The target is the chromosome partition protein Smc from Oscillospiraceae, possibly a single domain of it.

Target sequence: MEMLAAKYSDDPEKLLPEAGALESARAYREKKVKPILAGIVKVLRSVYHAYLDLASKFDRLQSSYNREVSKNNTLSDRLGDVVSENRALRNVADDFERVSRAYGPERVAATVEAAKRQEQAEKEQKRVVRQRYDRVSR
Starting binder, a 70-residue minibinder: SPDKKEKELAKAIKKLAKNAFKLIKLSKKLNKATNPKEKKKLMEEIAKTLKESMELIKKIEKLLKELDKQ

Structure prediction before any mutation:
């Protein structure tokens, strides 16, 4: 691009030299017009390729931006849900601490441990019953 | 009428050169633009000018072929 601009000013009217006094129209076309035309075509081809590359990059960037906005909205929604759940769980934990202090931490811990053992025993019994059922239903 | 075709050829080449300089100026403006709406307008004008230039190239090639046969 800059080679044509550097050789000639921004005046396209001065791009084509005048024909010589004894120069034939055919010689003028071959020696002066065609080389200048070839130079202009090279500049235009370069601009065309640069334009296509830029248009492609712009489209990809816009698609990427839209995708990131969508992700940000999803993450913001999920963060709100997690914050809300955290608050609810913290309130329950605070109330548990109040109960533990009132009834005695050691007694409450023993009660929790006993409940965990009962839940695990019930879960194990359900698994045993399912295994018996699978064998009978063959 | 070789004289008429030679005048058409010169006129077409001058228009093509004008479009090439216009494209250089538009490309410089596009590189400096920061506003997305301005960028889109410049890209559209570049595309239009490129299309006109491709049509001029086809016309010039046809004229050169015809003149070289005479």
């Amino acid at each position: 691009m800059e080679m044509l601009a550097a050789k000639y000013s921004d005046d396209p009217e001065k791009l084509l030299p005048e024909a010589g006094a004894l120069e034939s129209a055919r010689a003028y076309r071959e020696k002066k017009v065609k080389p200048i035309l070839a130079g202009i075509v090279k500049v235009l081809r370069s601009v065309y390729h640069a334009y296509l590359d830029l248009a492609s990059k712009f489209d990809r960037l816009q698609s990427s931006y839209n995708r990131e906005v969508s992700k940000n909205n999803t993450l913001s929604d999920r963060l709100g849900d997690v914050v809300s759940e955290n608050r609810a769980l913290r309130n329950v934990a605070d109330d548990f601490e109040r109960v533990s202090r009132a009834y005695g931490p050691e007694r409450v811990a023993a009660t929790v441990e006993a409940a965990k053992r009962q839940e695990q025993a019930e879960k194990e019994q359900k698994r045993v019953v399912r295994q018996r059922y699978d064998r009978v239903s063959r | 009428s070789p004289d008429k075709k030679e005048k058409e050829l010169a006129k077409a080449i001058k228009k093509l050169a004008k479009n090439a300089f216009k494209l250089i100026k538009l490309s410089k403006k596009l590189n400096k633009a920061t506003n997305p709406k301005e960028k889109k307008k410049l890209m559209e004008e570049i595309a239009k000018t490129l299309k006109e230039s491709m049509e001029l190239i086809k016309k010039i090639e046809k004229l050169l072929k015809e003149l070289d046969k005479q």

Everything below, structures and changes in binding alike, comes from a structure prediction model's judgement of each interface, and none of it was measured.

The first variant carried two mutations, Leu16 to Asn in the binder's first helix and Ser53 to Leu in its second. With both in place, the binder was predicted to bind the target more loosely, so the working design stayed as it was. Leu16 had sat against the target's Ile40 and Leu44, and Ser53 also touched Leu44. The model could not place the variant reliably, so there are no new contacts to compare. A polar Asn probably suited that greasy patch poorly, though the pair was not separated.

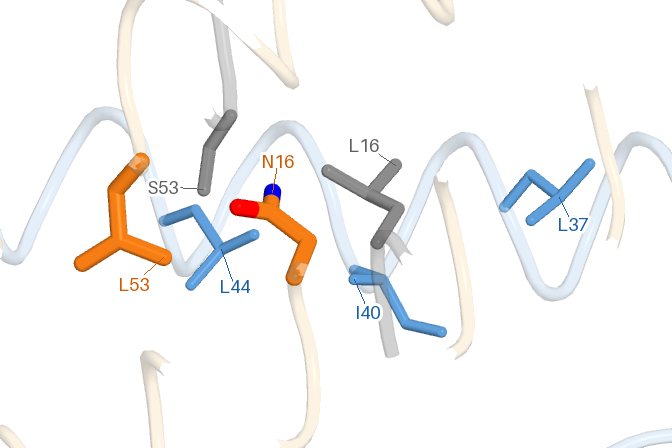
Leu16 to Asn and Ser53 to Leu, old side chains gray and new ones orange, with the target's Leu37, Ile40 and Leu44 in blue. Dashes in these pictures mark polar contacts in a single prediction; the discussion ignores those that don't recur across predictions.

Next came Leu9 to Met and Ala10 to Ile in helix 1, with Ile60 to Phe in helix 2. Together these substitutions were predicted to be neutral for affinity, and they were not kept. Met9 rested on the target's Arg29, which Leu9 had only grazed; Ile10 added nothing; Phe60 kept Leu37 and reached Val33. Elsewhere Leu50 let go of Tyr51 and Ile57 of Val41, which may have offset the gains.

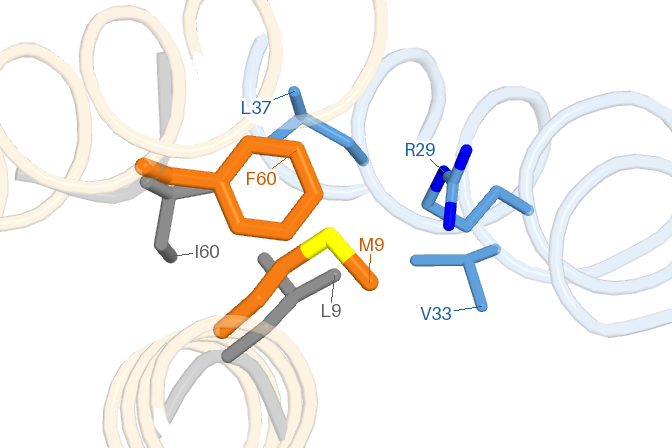
Ile60 to Phe and Leu9 to Met, shown with the target's Arg29, Val33 and Leu37.

The third variant changed two helix 1 residues, Ala20 to Met and Ile24 to Val. A quick pass on the pair: it seemed to help predicted binding, and both mutations entered the working design. Ala20 had barely met Ile40 and Leu44, whereas Met20 lay against the target's Ala5, Tyr8, Ile40 and Val43. Val24 touched Glu2, and nearby Lys28 formed a salt bridge with that same residue. The longer, flexible Met probably filled space that Ala had left open.

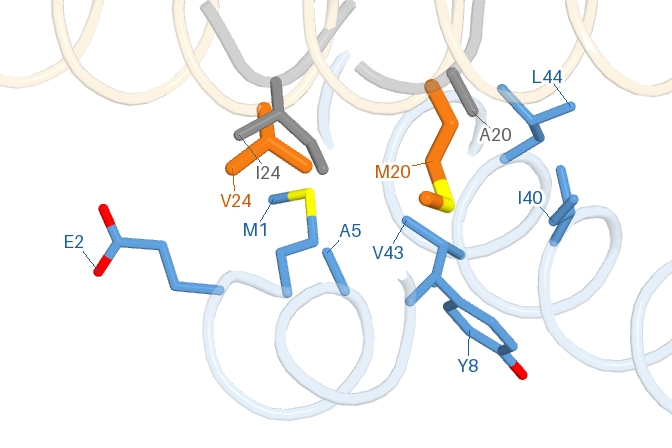
Ala20 to Met and Ile24 to Val, shown with the target's Met1, Glu2, Ala5, Tyr8, Ile40, Val43 and Leu44.

Leu16 was then changed to Tyr, alongside Leu67 to Phe near the end of helix 2. In the presence of both, predicted binding appeared greatly diminished, and the working design was left alone. Leu16 still covered Ile40 and Leu44, while Leu67 packed on the target's Arg29 and hydrogen-bonded to it through its own backbone. The model gave no dependable placement for the variant. Tyr is bulkier and more polar than Leu, which may not have suited the site, but Phe67 could share the blame.

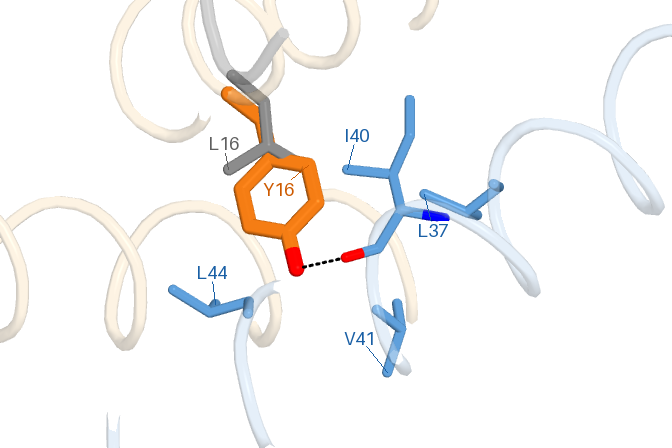
Leu16 to Tyr, shown with the target's Leu37, Ile40, Val41 and Leu44.

The following variant combined Ala17 to Trp in helix 1 with Asp68 to Glu in helix 2. Recognition of the target was predicted to be far poorer, and neither mutation was kept. Ala17 had touched Leu15; Asp68 had paired with Arg29 and Lys34, despite lying near the like-charged Glu30. Again the variant had no trustworthy pose. Since Glu keeps the negative charge, the much larger Trp is the likelier culprit, though this was not isolated.

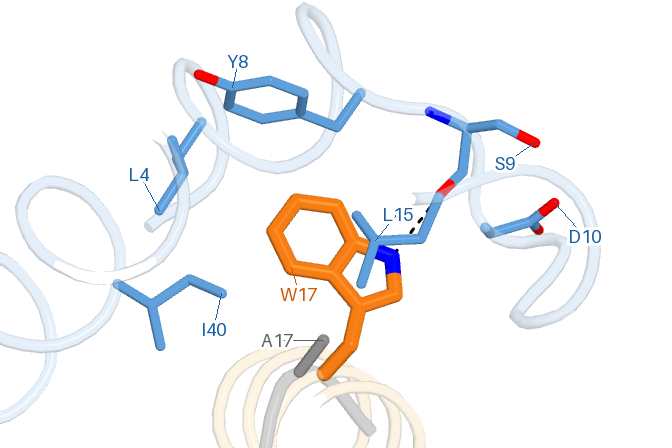
Ala17 to Trp, shown with the target's Leu4, Tyr8, Ser9, Asp10, Leu15 and Ile40.

Leu30 to Ala, at the far end of helix 1, was paired with Leu64 to Tyr in helix 2. With these in place, the binder was predicted to bind more tightly, and both joined the working design. Ala30 largely gave up Leu54. Tyr64 kept Leu64's contact with Lys34, added one with Arg29, and its side chain hydrogen-bonded to Arg29's backbone. Tyr can combine packing with a polar bond, which may explain the gain, even though Asp68 lost its salt bridge with Lys34.

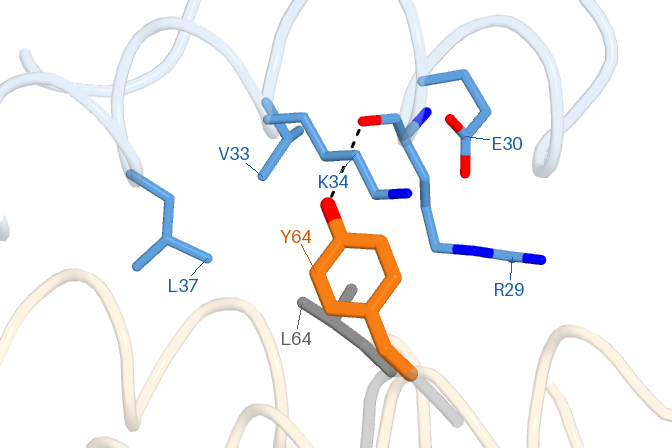
Leu64 to Tyr, shown with the target's Arg29, Glu30, Val33, Lys34 and Leu37.

Leu23 to Trp in helix 1 and Lys40 to Leu in helix 2 were tried next. The substitutions were predicted to reduce affinity severely, so the working design did not change. Trp23 kept Leu23's contact with Val47 and added Met1, but Leu40 lost Lys40's contact with Phe58. Nearby, Lys14 left Pro12, Ala17 left Leu15 and Met20 left Ala5. The bulky Trp may have disturbed its neighbors, though these modest losses hardly account for so large a drop.

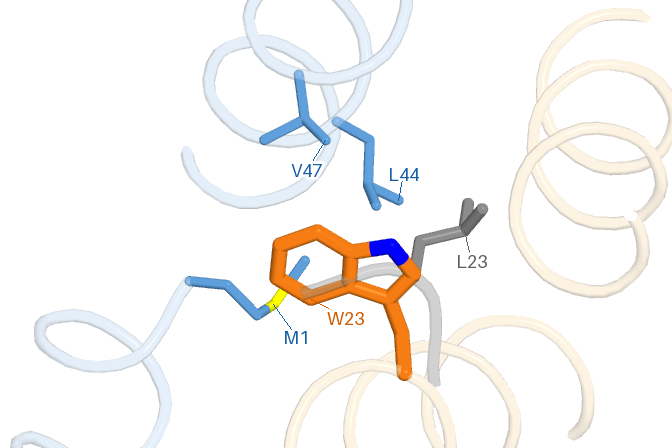
Leu23 to Trp, shown with the target's Met1, Leu44 and Val47.

Three helix 1 mutations followed: Ala10 to His, Lys22 to Thr and Leu23 to Gly. A quick pass on the trio: it seemed to help predicted binding, and all three were carried forward. His10 packed on Leu16 and Tyr28 of the target, where Ala10 had only brushed Leu16. Residue 22 touched nothing before or after, and Gly23 nearly gave up Val47. The larger, aromatic His is a plausible source of the gain, but the three were never tested apart.

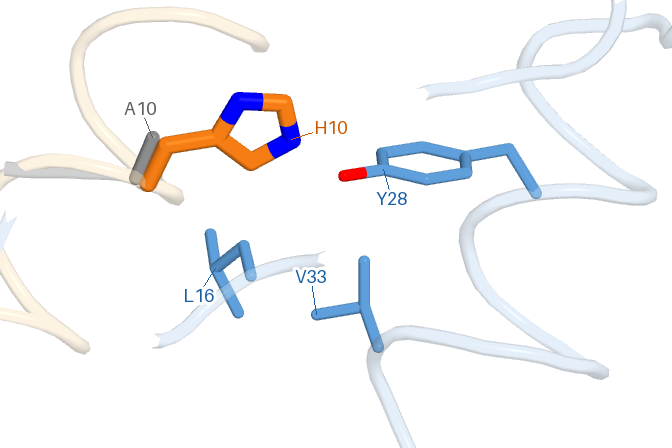
Ala10 to His, shown with the target's Leu16, Tyr28 and Val33.

Leu9 to Pro was then combined with Phe21 to Ile, both in helix 1. In the presence of these mutations, predicted binding appeared diminished, and they were dropped. Pro9 lost the contact with Arg29. Phe21 had spread over the target's Ala5, Tyr8, Ser9 and Asp10, whereas Ile21 met only Ser9. Lys14 gained a salt bridge with Glu13, evidently not enough to compensate. Ile lacks the broad ring of Phe, and Pro tends to disrupt helices; either could have contributed.

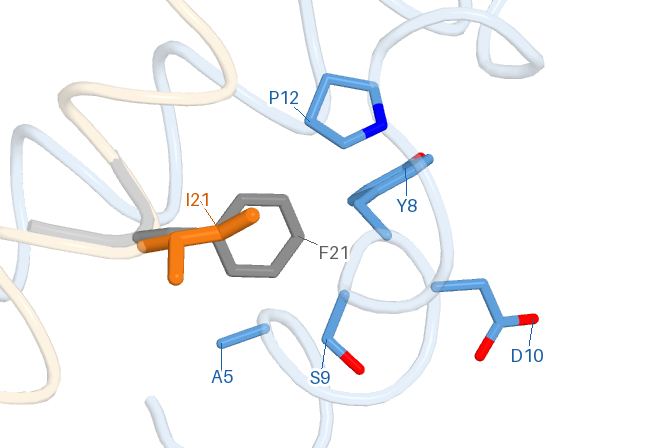
Phe21 to Ile, shown with the target's Ala5, Tyr8, Ser9, Asp10 and Pro12.

The next variant held Glu6 to Arg, Lys14 to Leu and Lys28 to Arg, all in helix 1. Recognition of the target was predicted to be poorer, and the working design stood. Glu6 had formed a salt bridge with the target's Arg29; Arg6 put a like charge beside it and packed on Ala25 instead. Leu14 kept Pro12 and added Leu15, while Arg28 preserved the salt bridge with Glu2. The reversed charge at position 6 is the most likely cause.

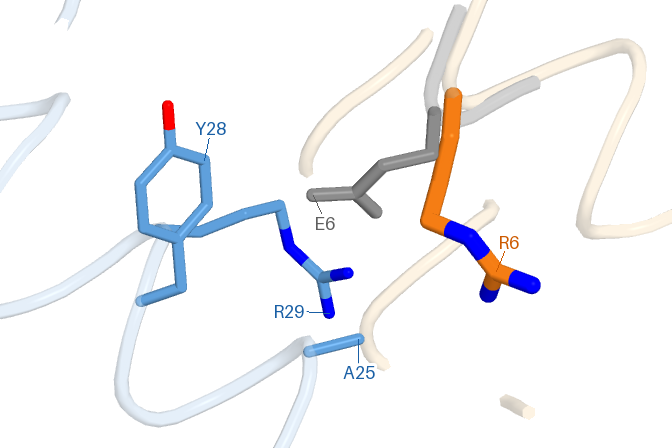
Glu6 to Arg, shown with the target's Ala25, Tyr28 and Arg29.

Attention moved to the turn between the helices, with Asn35 to Asp and Pro36 to Leu. With both in place, the binder was predicted to bind as before, and the working design was retained. Asn35 had scarcely approached Tyr65, and Asp35 met nothing. Pro36 had packed on Phe58, Gln62 and Tyr65; Leu36 kept Phe58 and swapped the others for Leu61. One nonpolar side chain apparently served about as well as another here.

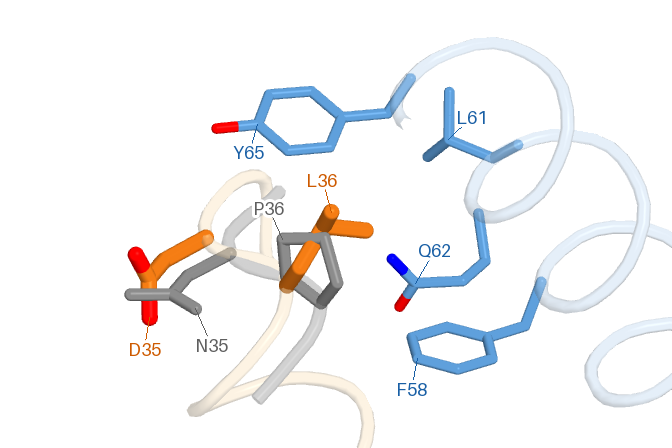
Pro36 to Leu and Asn35 to Asp, shown with the target's Phe58, Leu61, Gln62 and Tyr65.

Phe21 was revisited as Gly, together with Ser53 to Pro and Leu67 to Ile in helix 2. The combination was predicted to reduce affinity, and none of it was kept. Gly21 barely met Asp10, losing the rest of Phe21's contacts. Pro53 still touched Leu44, while Ile67 stayed on Arg29 but lost the backbone hydrogen bond. Removing the whole aromatic side chain probably cost the most, although the other two changes cannot be excluded.

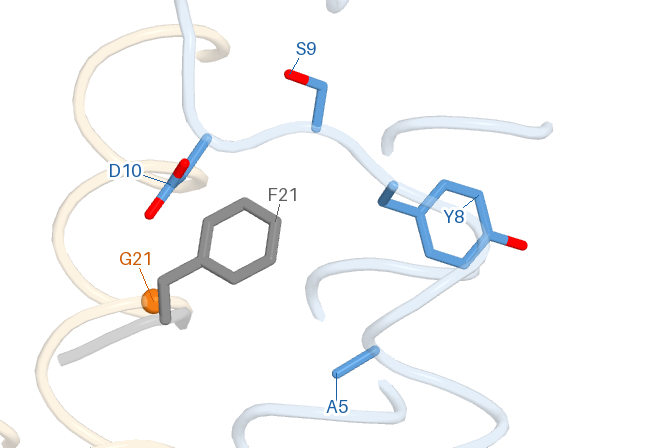
Phe21 to Gly, shown with the target's Ala5, Tyr8, Ser9 and Asp10.

Another variant joined Ala17 to Val in helix 1, Thr34 to Phe in the loop and Lys39 to Leu in helix 2. A quick pass on these three: they seemed to hurt predicted binding, and the working design was unchanged. Val17 still touched Leu15 and Ile40. Phe34 only skimmed Leu61, as Thr34 had, and Leu39 kept Phe58 and Leu61 while adding Lys57. His10 lost Tyr28 and Tyr64 lost Leu37, but the contacts do not clearly explain the result.

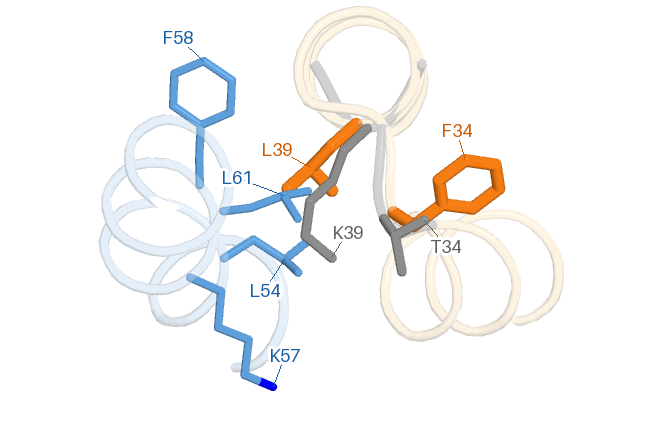
Lys39 to Leu and Thr34 to Phe, shown with the target's Leu54, Lys57, Phe58 and Leu61.

Three Trp residues then went in at once: Leu16 to Trp and Asn31 to Trp in helix 1, and Ile57 to Trp in helix 2. In their presence, predicted binding appeared greatly diminished, and all three were discarded. Trp16 touched Leu37, Ile40 and Val41 but lost Leu44; Trp31 gained Leu54 and Lys57; Trp57 stayed on Val41. Met20 meanwhile lost Ala5 and Tyr8, and Ala17 lost Ile40. So much added bulk may have crowded the interface.

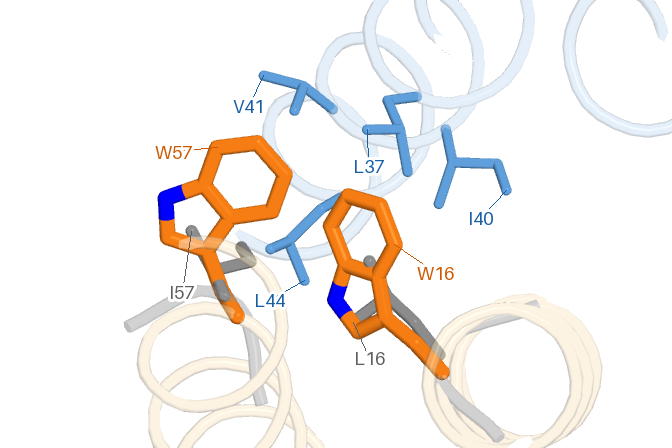
Leu16 to Trp and Ile57 to Trp, shown with the target's Leu37, Ile40, Val41 and Leu44.

Ser27 to Trp in helix 1 was paired with Lys39 to Tyr in helix 2. Recognition of the target was predicted to be intact, neither better nor worse, and the mutations were not adopted. Trp27 kept Met1 and added Ala50 and Leu54. Tyr39 stayed on Phe58, exchanged Leu61 for Leu54, and its side chain hydrogen-bonded to Leu54's backbone. Pro36, however, lost Phe58, Gln62 and Tyr65, which may have cancelled the gains.

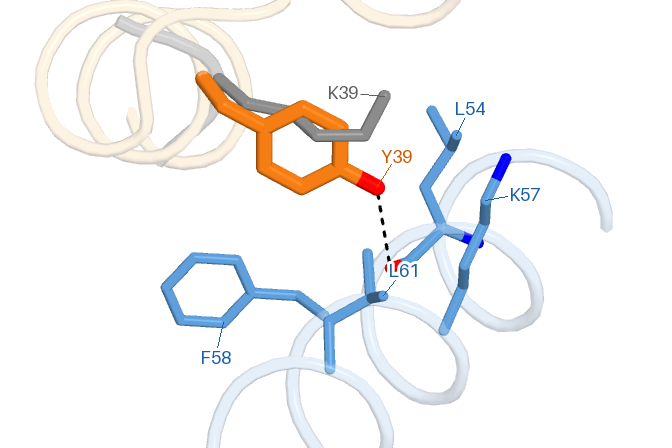
Lys39 to Tyr, shown with the target's Leu54, Lys57, Phe58 and Leu61.

Lys14 to Ile in helix 1 was tested with Leu67 to Asp in helix 2. With both in place, the binder was predicted to bind more loosely, and the working design was kept. Ile14 held on to Pro12. Asp67 formed a salt bridge with Arg29 but lost Leu67's backbone hydrogen bond to it. Glu6 stopped packing on Arg29, and Tyr64 lost Leu37. An added negative charge near Arg29 was evidently no substitute for what was lost, though Ile14 may have contributed.

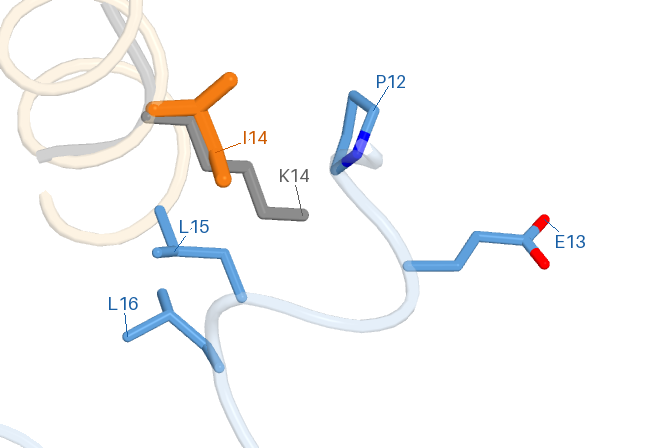
Lys14 to Ile, shown with the target's Pro12, Glu13, Leu15 and Leu16.

The best design overall was therefore the one with Ala10 to His, Ala20 to Met, Lys22 to Thr, Leu23 to Gly, Ile24 to Val, Leu30 to Ala and Leu64 to Tyr. It was predicted to bind far better than the start.

Final binder: SPDKKEKELHKAIKKLAKNMFTGVKLSKKANKATNPKEKKKLMEEIAKTLKESMELIKKIEKLYKELDKQ

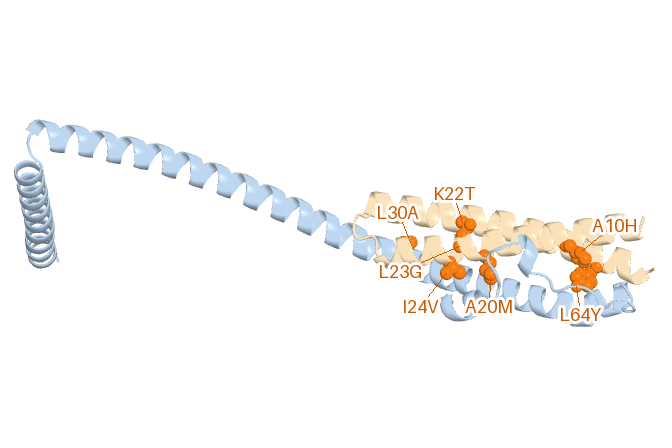
The whole final complex, with the target pale blue, the binder pale orange and the side chains that differ from the start as orange spheres.

For this target, the predictions favor a two-helix binder with a well-fitted nonpolar core and a few well-placed charges. At position 16, Leu against Ile40 and Leu44 looks best left alone, since variants with Asn, Tyr or Trp there all fared worse, always in company. Position 21 favors Phe over the target's Ala5 to Asp10 stretch; Ile and Gly both appeared in weaker variants. Position 20 suits a long, flexible Met, position 17 a small Ala, and position 10 probably His. At position 64, Tyr offers both packing and a hydrogen bond at Arg29. Around that same Arg29, Glu6 and Asp68 supply the negative charge the site seems to want, and Leu67 is best kept, as Phe, Ile and Asp all came with losses. A positive residue at 28 can pair with Glu2. Positions 36 and 39 look more forgiving, though Leu39 appeared in a weaker variant. What to avoid is positive charge facing Arg29, polar groups against Ile40 and Leu44, and large aromatics forced into tight places such as 17 and probably 23, where Gly was tolerated and Trp was not. Because most mutations were tested in groups, these remain preferences to check one at a time.